# Designing a minibinder against an Xre/MbcA/ParS-like antitoxin

The target is an Antitoxin Xre/MbcA/ParS-like toxin-binding domain-containing protein from Alphaproteobacteria, possibly just one domain of it.

Target sequence: MTSGQFSQNPRATEVALKAYRNIADNWALPARQAAALADMSPGKWRGARRPNYRGRINVDQMLRLSALIGIYRSLELYFNTPIARSWILLPNQGPLFLGAKPLDVMIADGLPALLTTRQYLDNCLDGQ

The site is a helical surface running from Gly4 to Ala19, Val59 to Arg73 and Leu111 to Gln119, where small and hydrophobic side chains mingle with charged ones. The binder has 63 residues and three helices.

Starting binder: MSLLEELKNFLKKQTNKKQRQILYEEIIEFLKFAAENDDDDDEEYKEIKESFKKFAKEELGLD

Predicted structure:
Amino acid sequence: MTSGQFSQNPRATEVALKAYRNIADNWALPARQAAALADMSPGKWRGARRPNYRGRINVDQMLRLSALIGIYRSLELYFNTPIARSWILLPNQGPLFLGAKPLDVMIADGLPALLTTRQYLDNCLDGQ
Amino acid sequence: MSLLEELKNFLKKQTNKKQRQILYEEIIEFLKFAAENDDDDDEEYKEIKESFKKFAKEELGLD
């Protein structure tokens, strides 16, 4: 996997980053946690959070952003706004989180946790 | 290496069957997102998506 391959579609990258900046703001994520959630160094996130960012992101990072967009949408559909936006920060007793905050699990376990969380939330919506 | 080949390799690296299916579905969603957000290249992303789906079905048994 080379870093050059992911600059092939700067428009989709820019749109995904724009969406994630909004998500990080709405979830009130500290900069360090927003960076870690996207698998970025603090320095890279400082650049990527600006509208004119021209740096590359790899496949794992792009898929993390895609999953986070999906998670954000599912939370906004399932909950009213205050709960939807605090959910990731609140300890969660469900089987995926076992009392930890979803944010902490996602940072620790990376893309697999993001994907599983997206599937979990999609299943919750289907069961409503 | 092309985007298609990178996505194939990324999917092949996941050996857990349940996690591979979930990863496959997210890659499909990403390719749809890319096609929707680049009108000039949307046909390219649609072709990548169809080729990726064919690879996943024929080589890995995924739908």
């Amino acid at each position: 996997m080379t870093s050059g391959q992911f600059s092939q579609n700067p428009r989709a990258t820019e749109v995904a980053l724009k969406a994630y900046r909004n998500i990080a703001d709405n979830w009130a994520l500290p900069a360090r946690q927003a960076a870690a959630l996207a698998d970025m160094s603090p320095g890279k996130w400082r650049g990527a959070r600006r509208p004119n960012y021209r740096g590359r992101i790899n496949v794992d990072q792009m898929l993390r952003l895609s999953a986070l967009i999906g998670i954000y949408r599912s939370l906004e559909l399932y909950f009213n706004t205050p709960i939807a936006r605090s959910w990731i920060l609140l300890p969660n007793q469900g089987p995926l989180f076992l009392g930890a905050k979803p944010l902490d699990v996602m940072i620790a376990d990376g893309l697999p946790a993001l994907l599983t969380t997206r599937q979990y939330l999609d299943n919750c919506l289907d069961g409503q | 290496m092309s985007l298609l080949e990178e996505l194939k390799n990324f999917l092949k690296k996941q050996t857990n069957k349940k996690q591979r299916q979930i990863l496959y579905e997210e890659i499909i969603e990403f390719l749809k997102f890319a096609a929707e957000n680049d009108d000039d290249d949307d046909e390219e992303y649609k072709e990548i998506k169809e080729s990726f789906k064919k690879f996943a079905k024929e080589e890995l048994g995924l739908d």

All structures and effects here are computational predictions, assessed at the interface rather than measured. Each round mutates the parent sequence, the best design so far, and is compared with it. Mutated residues are always the binder's, and the partners they contact are the target's.

## The second helix and the Arg11 flank

Round 1 changes Lys17 to Pro and Glu29 to Phe. Lys17 has no persistent partner, and Glu29 only grazes Arg118. Predicted affinity increases greatly, and this becomes the parent sequence. Phe29 lies against Ile69 and Gly70, and binder Phe33 gains Arg73. The ring probably exploits the space left by glycine's missing side chain, though Pro17, which makes no lasting contact, could help indirectly.

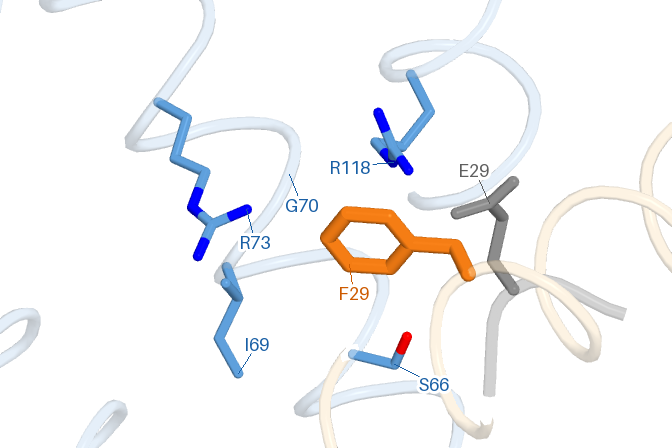
Glu29 to Phe near target Ile69 and Gly70, with the old side chain gray, the new one orange and target residues blue. In every panel, a dashed line is a polar contact in that particular model; the discussion ignores those that don't recur across predictions.

Round 2 takes Asp38 to Glu, Glu44 to Leu and Tyr45 to Lys. Both acids form salt bridges with Arg11, while Tyr45 hydrogen-bonds to Asn9 and the Ala12 backbone. The result is a large decrease in predicted affinity. None of the replacements holds a contact, even the still acidic Glu38, suggesting that geometry matters here as well as charge.

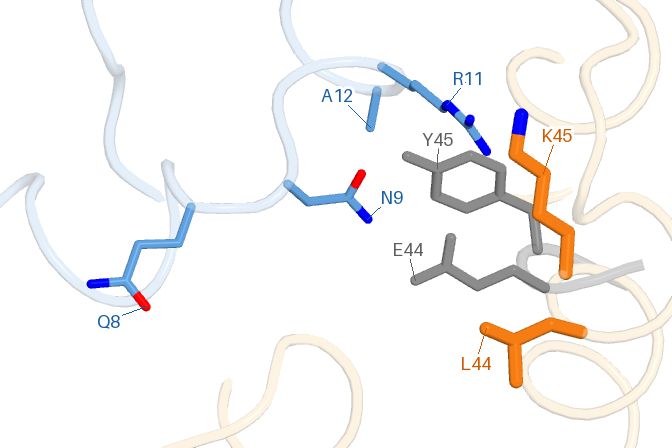
Tyr45 to Lys and Glu44 to Leu, beside target Asn9, Arg11 and Ala12.

## Around Ser66 and Arg118

In round 3, Leu3, Glu26 and Phe30 each go to Ile. Leu3 touches Asn9, and Phe30 rests on Ala12, Met62 and Ser66. Glu26 hydrogen-bonds to Ser66 and the Ala67 backbone and pairs with Arg118. Predicted affinity decreases sharply, and the binder cannot be placed reliably. Losing a polar network and a neighboring ring together is a plausible cause.

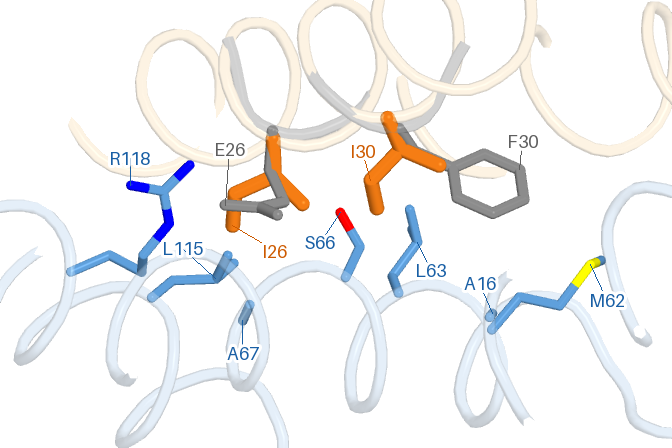
Glu26 to Ile and Phe30 to Ile, overlaid on the parent's pose near target Met62, Ser66 and Arg118.

Round 4 mutates Phe30 to Glu and Glu44 to Ile, giving up the ring against Met62 and a salt bridge to Arg11. Again predicted affinity decreases greatly, with no dependable binding mode. A carboxylate is probably costly to bury beside methionine, although the lost bridge may share the blame.

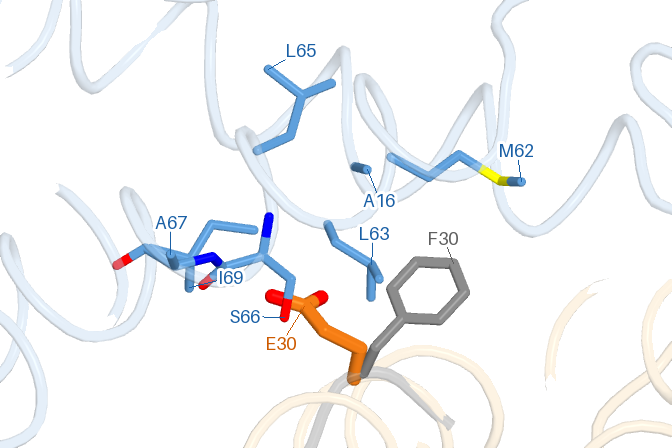
Phe30 to Glu, overlaid on the parent's pose near target Met62, Leu63 and Ser66.

Round 5 pairs Glu6 to Gln with Phe29 to Asp. Glu6 touches Gly4 and Val59, and Phe29 covers Ile69 and Gly70. Predicted affinity decreases steeply. Gln6 keeps Val59 and Asp29 finds a salt bridge with Arg118, but binder Phe30 loses Ala12 and Phe33 loses Arg73. The new charge pair seems a poor trade for aromatic packing.

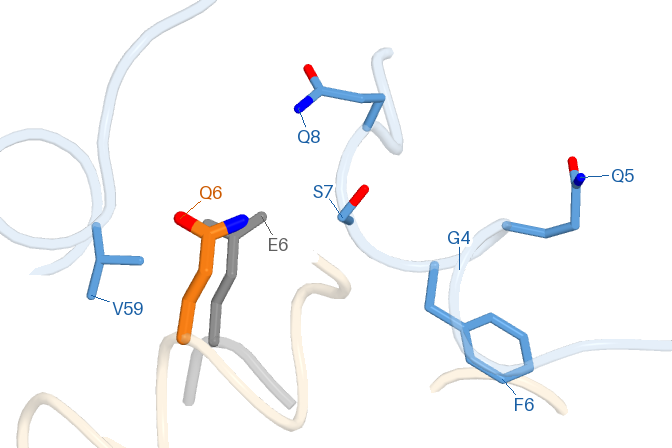
Glu6 to Gln, near target Gly4 and Val59.

Round 6 changes Leu3 to Phe, Glu26 to Asp and Phe29 to Tyr, at the contacts with Asn9, with Ser66 and Arg118, and with Ile69, respectively. A large decrease in predicted affinity follows, and the binder shifts. Phe3 reaches Phe6, Val59 and Met62, while Tyr29 moves to Arg73. Asp26 keeps the salt bridge but loses Ala67 and Leu115, so it may be too short to serve the whole site.

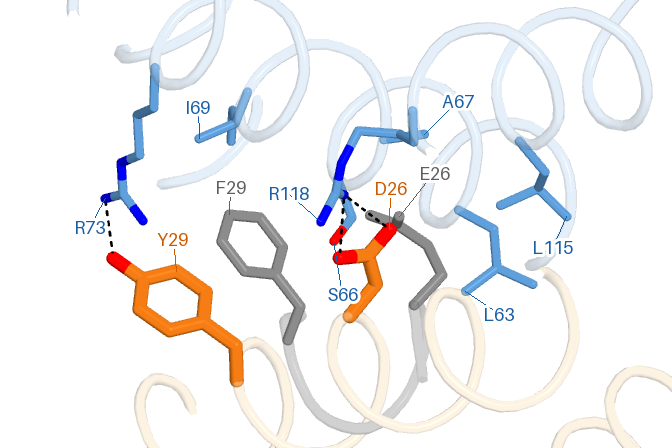
Glu26 to Asp and Phe29 to Tyr, among target Ser66, Ile69, Arg73 and Arg118.

Round 7 turns Glu26 to Lys and Asp41 to Ser; these acids pair with Arg118 and Arg11, respectively. Predicted affinity decreases drastically, leaving the binder's position uncertain. Both bridges are forfeited, and a lysine facing Arg118 would be expected to add repulsion.

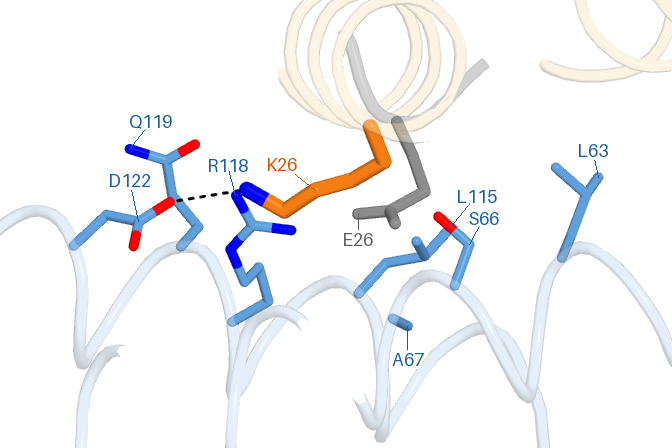
Glu26 to Lys, near target Ser66, Ala67 and Arg118.

## The target's N-terminal helix and the Ile69 patch

Round 8 combines Glu6 to Gln, next to Gly4 and Val59, with Glu44 to Leu, at a bridge to Arg11. Predicted affinity decreases. Gln6 retains only Val59, Leu44 just brushes Thr2, and binder Leu3 and Tyr45 lose their packing against Asn9. The missing bridge may loosen this end of the interface.

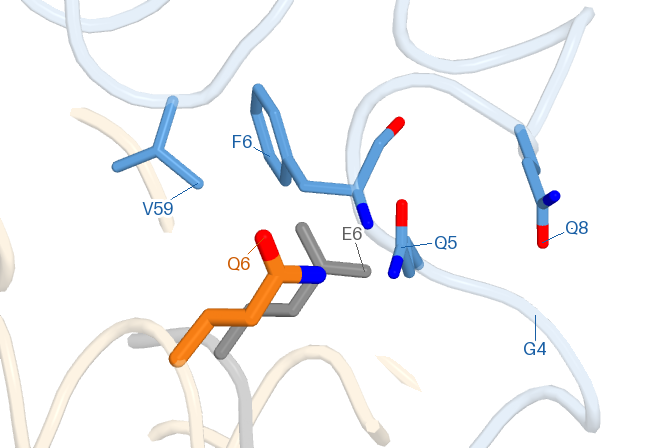
Glu6 to Gln, with target Gly4, Gln5 and Val59.

Round 9 brings Phe29 to Tyr, Ala34 to Ser and Glu44 to Lys. Phe29 sits on Ile69 and Gly70, Ala34 has no regular partner, and Glu44 pairs with Arg11. Predicted affinity decreases by a wide margin. Ser34 skims Ala12, and Lys44 holds nothing. Tyr29 hydrogen-bonds to Arg73 and touches Arg118, as though its hydroxyl draws the ring off the nonpolar patch, but the charge reversal near Arg11 could matter as much.

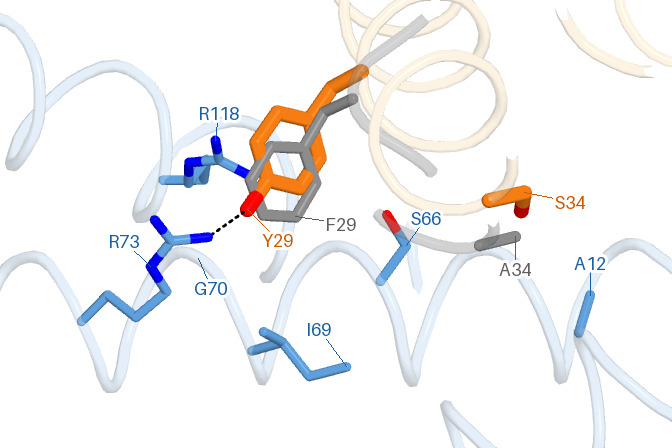
Phe29 to Tyr and Ala34 to Ser, with target Ala12, Ile69, Gly70 and Arg73.

## The Val59 and Leu115 surfaces

Round 10 changes Leu3 to Tyr and Phe10 to Ile. Leu3 meets Asn9, while Phe10 spans Val59, Asp60, Leu63 and Leu111. The decrease in predicted affinity is large. Tyr3 reaches Phe6 and Val59, Ile10 keeps only Leu63, and the binder moves, taking its Phe29 off Ile69 and Gly70. Isoleucine may lack reach, or the bulky tyrosine may displace the helix, as Phe3 may have in round 6.

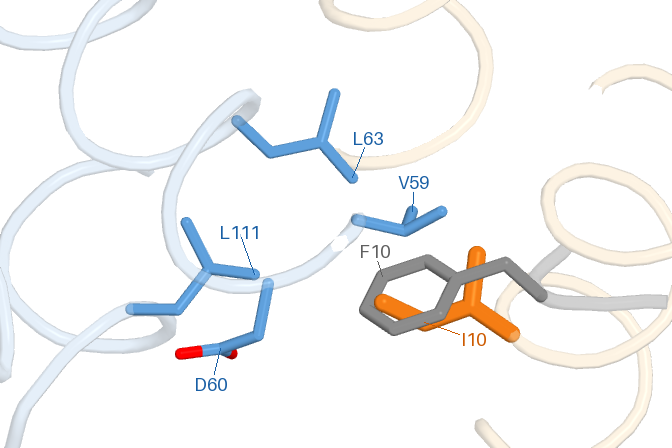
Phe10 to Ile, against target Val59, Asp60, Leu63 and Leu111.

Round 11 takes Glu6 to Leu, Gln19 to Met and Ile22 to Leu. Glu6 touches Gly4 and Val59, Gln19 has no stable partner in this parent, and Ile22 meets Leu115 and Gln119. Predicted affinity increases, and all three mutations are carried forward. Leu6 contacts Ser7 and Val59, Leu22 keeps the same partners, and Met19 settles onto Pro112 and Leu115. Better coverage of these hydrophobic surfaces is the likely reason.

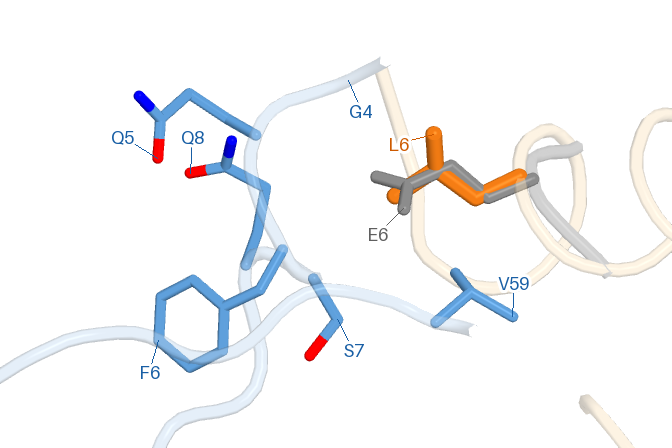
Glu6 to Leu, near target Gly4, Ser7 and Val59.

Round 12 mutates Phe10 to Lys, Ala34 to Leu and Lys49 to Leu. Phe10 covers Val59, Asp60, Leu63 and Leu111, Ala34 now grazes Ala12, and Lys49 has no consistent contact. Predicted affinity increases, making this the parent sequence. Lys10 lays its aliphatic stem along Val59 and Leu63 and forms a salt bridge with Asp60, apparently suiting both characters of that patch. Leu34 fills in against Ala12 and Val15, and binder Leu7 gains Val59 and Leu63. Leu49 stays free of the target, and the credit cannot be divided.

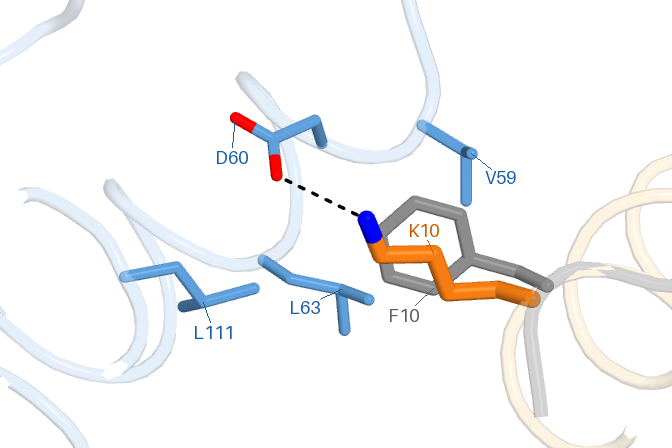
Phe10 to Lys, beside target Val59, Asp60 and Leu63.

Round 13 changes Leu3 to Gln, Asn37 to Thr and Tyr45 to Thr. All touch the target only lightly by now: Leu3 at Asn9, Ala12 and Met62, Asn37 at Val15 and Arg73, and Tyr45 at Gln8, Arg11 and Ala12. Predicted affinity decreases greatly. Gln3 meets Phe6 and Ser7, Thr37 rests on Val15, Thr45 holds nothing, and binder Lys10 loses Val59. These contacts hardly explain so large an effect; the binder's own packing may suffer.

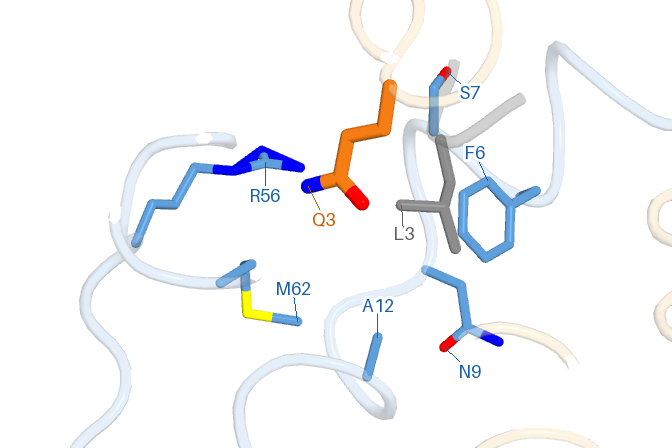
Leu3 to Gln, near target Phe6, Ser7 and Asn9.

Round 14 makes Leu22 to Thr, Leu23 to Phe and Tyr45 to Met. Both leucines contact Leu115, Leu22 also reaches Thr116 and Gln119, and Tyr45 skims Gln8, Arg11 and Ala12. There is a decrease in predicted affinity. Thr22 hydrogen-bonds to Gln119, Phe23 adds Leu111, and Met45 grazes Asn9. However, binder Leu7 loses Leu63, Lys10 loses Val59 and Met19 loses Leu115, which probably outweighs the gains.

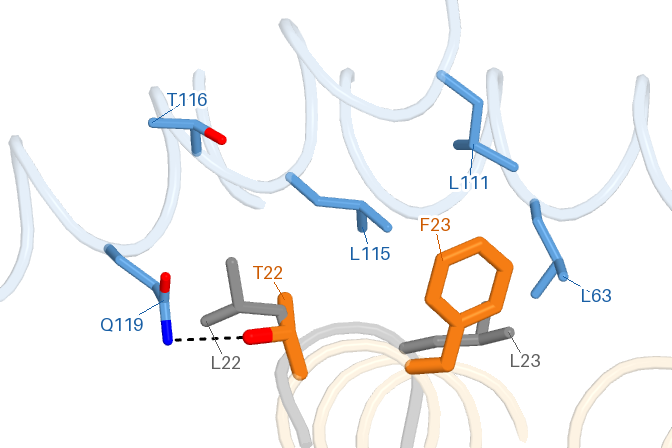
Leu22 to Thr and Leu23 to Phe, facing target Leu111, Leu115 and Gln119.

Round 15 changes Lys10 to Arg, Met19 to Lys and Leu22 to Val. Lys10 bridges to Asp60, and the other two lie against Leu115. Predicted affinity is essentially unchanged, and the parent sequence stays. Arg10 preserves the bridge, Val22 keeps Leu115 and Gln119, and Lys19 has no lasting contact. This edge seems tolerant, although new contacts, such as binder Phe29 with Arg118, may offset losses.

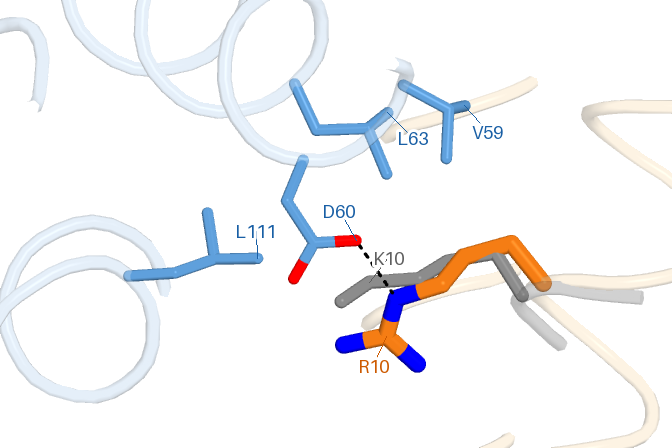
Lys10 to Arg, near target Val59 and Asp60.

## The middle of the second helix

Round 16 takes Glu26 to Tyr and Phe30 to Gly. Glu26 ties together Ser66, Ala67 and Arg118, and Phe30 rests on Met62 and Ser66. Predicted affinity decreases sharply, and no trustworthy placement emerges. Tyrosine cannot supply the charge, while glycine probably leaves a cavity and weakens the helix.

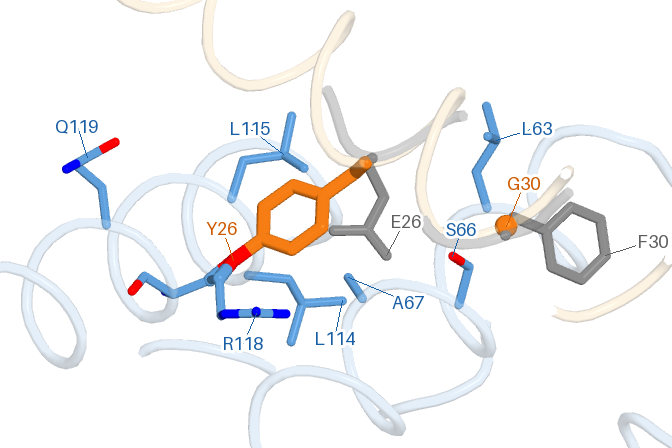
Glu26 to Tyr and Phe30 to Gly, near target Ser66, Ala67 and Arg118.

Round 17 changes Met1 to Ser and Phe29 to Asp. The Met1 backbone hydrogen-bonds to Asn9, and Phe29 covers Ile69 and Gly70. Predicted affinity decreases. Ser1 only brushes Gln5, and Asp29 again pairs with Arg118, but the binder shifts and its Leu7 and Lys10 leave Val59. As in round 5, the bridge appears not to replace the ring.

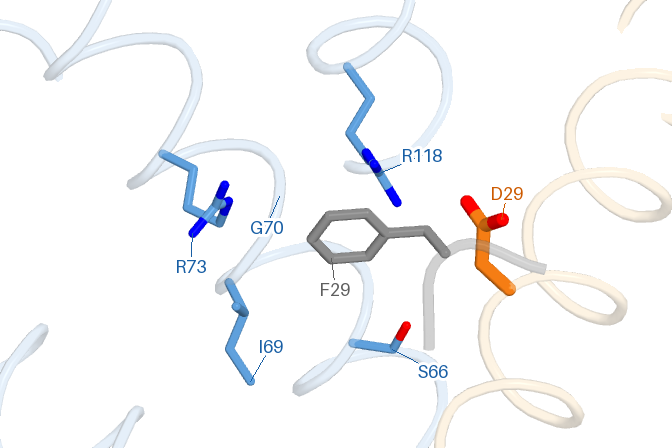
Phe29 to Asp, with target Ile69, Gly70 and Arg118.

## What this surface wants

The best design is that of round 12, combining the mutations of rounds 1, 11 and 12. Its interface is confidently modelled, and its predicted affinity is far above the starting binder's.

Final binder: MSLLELLKNKLKKQTNPKMRQLLYEEIIFFLKFLAENDDDDDEEYKEILESFKKFAKEELGLD

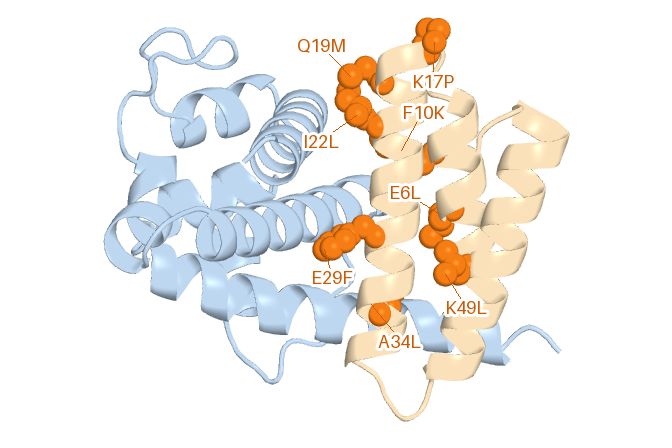
The final complex, with the target pale blue, the binder pale orange and side chains that differ from the start as orange spheres.

Because mutations always come in groups, individual preferences remain inferences. The predictions favor a binder with Glu26 reaching target Ser66, Ala67 and Arg118, Phe29 over Ile69 and Gly70, and Phe30 against Met62. Around this core they favor hydrophobic side chains: Leu6 and Leu7 at target Val59, Phe33 and Leu34 at Val15, and Leu22 and Leu23 at Leu115, with Met19 helpful at most. Binder position 10 suits a long basic residue that can cross Val59 to Asp60, and the acidic loop of Asp38, Asp40 and Asp41 complements target Arg11.

The predictions argue against replacing binder Glu26, even with Asp, removing the ring at 30, or putting Asp or Tyr at 29. Variants that alter Leu3, Glu44 or Tyr45 also fare worse, modest though their final contacts are. Above all, a new salt bridge or hydrogen bond does not appear to pay when it costs hydrophobic packing.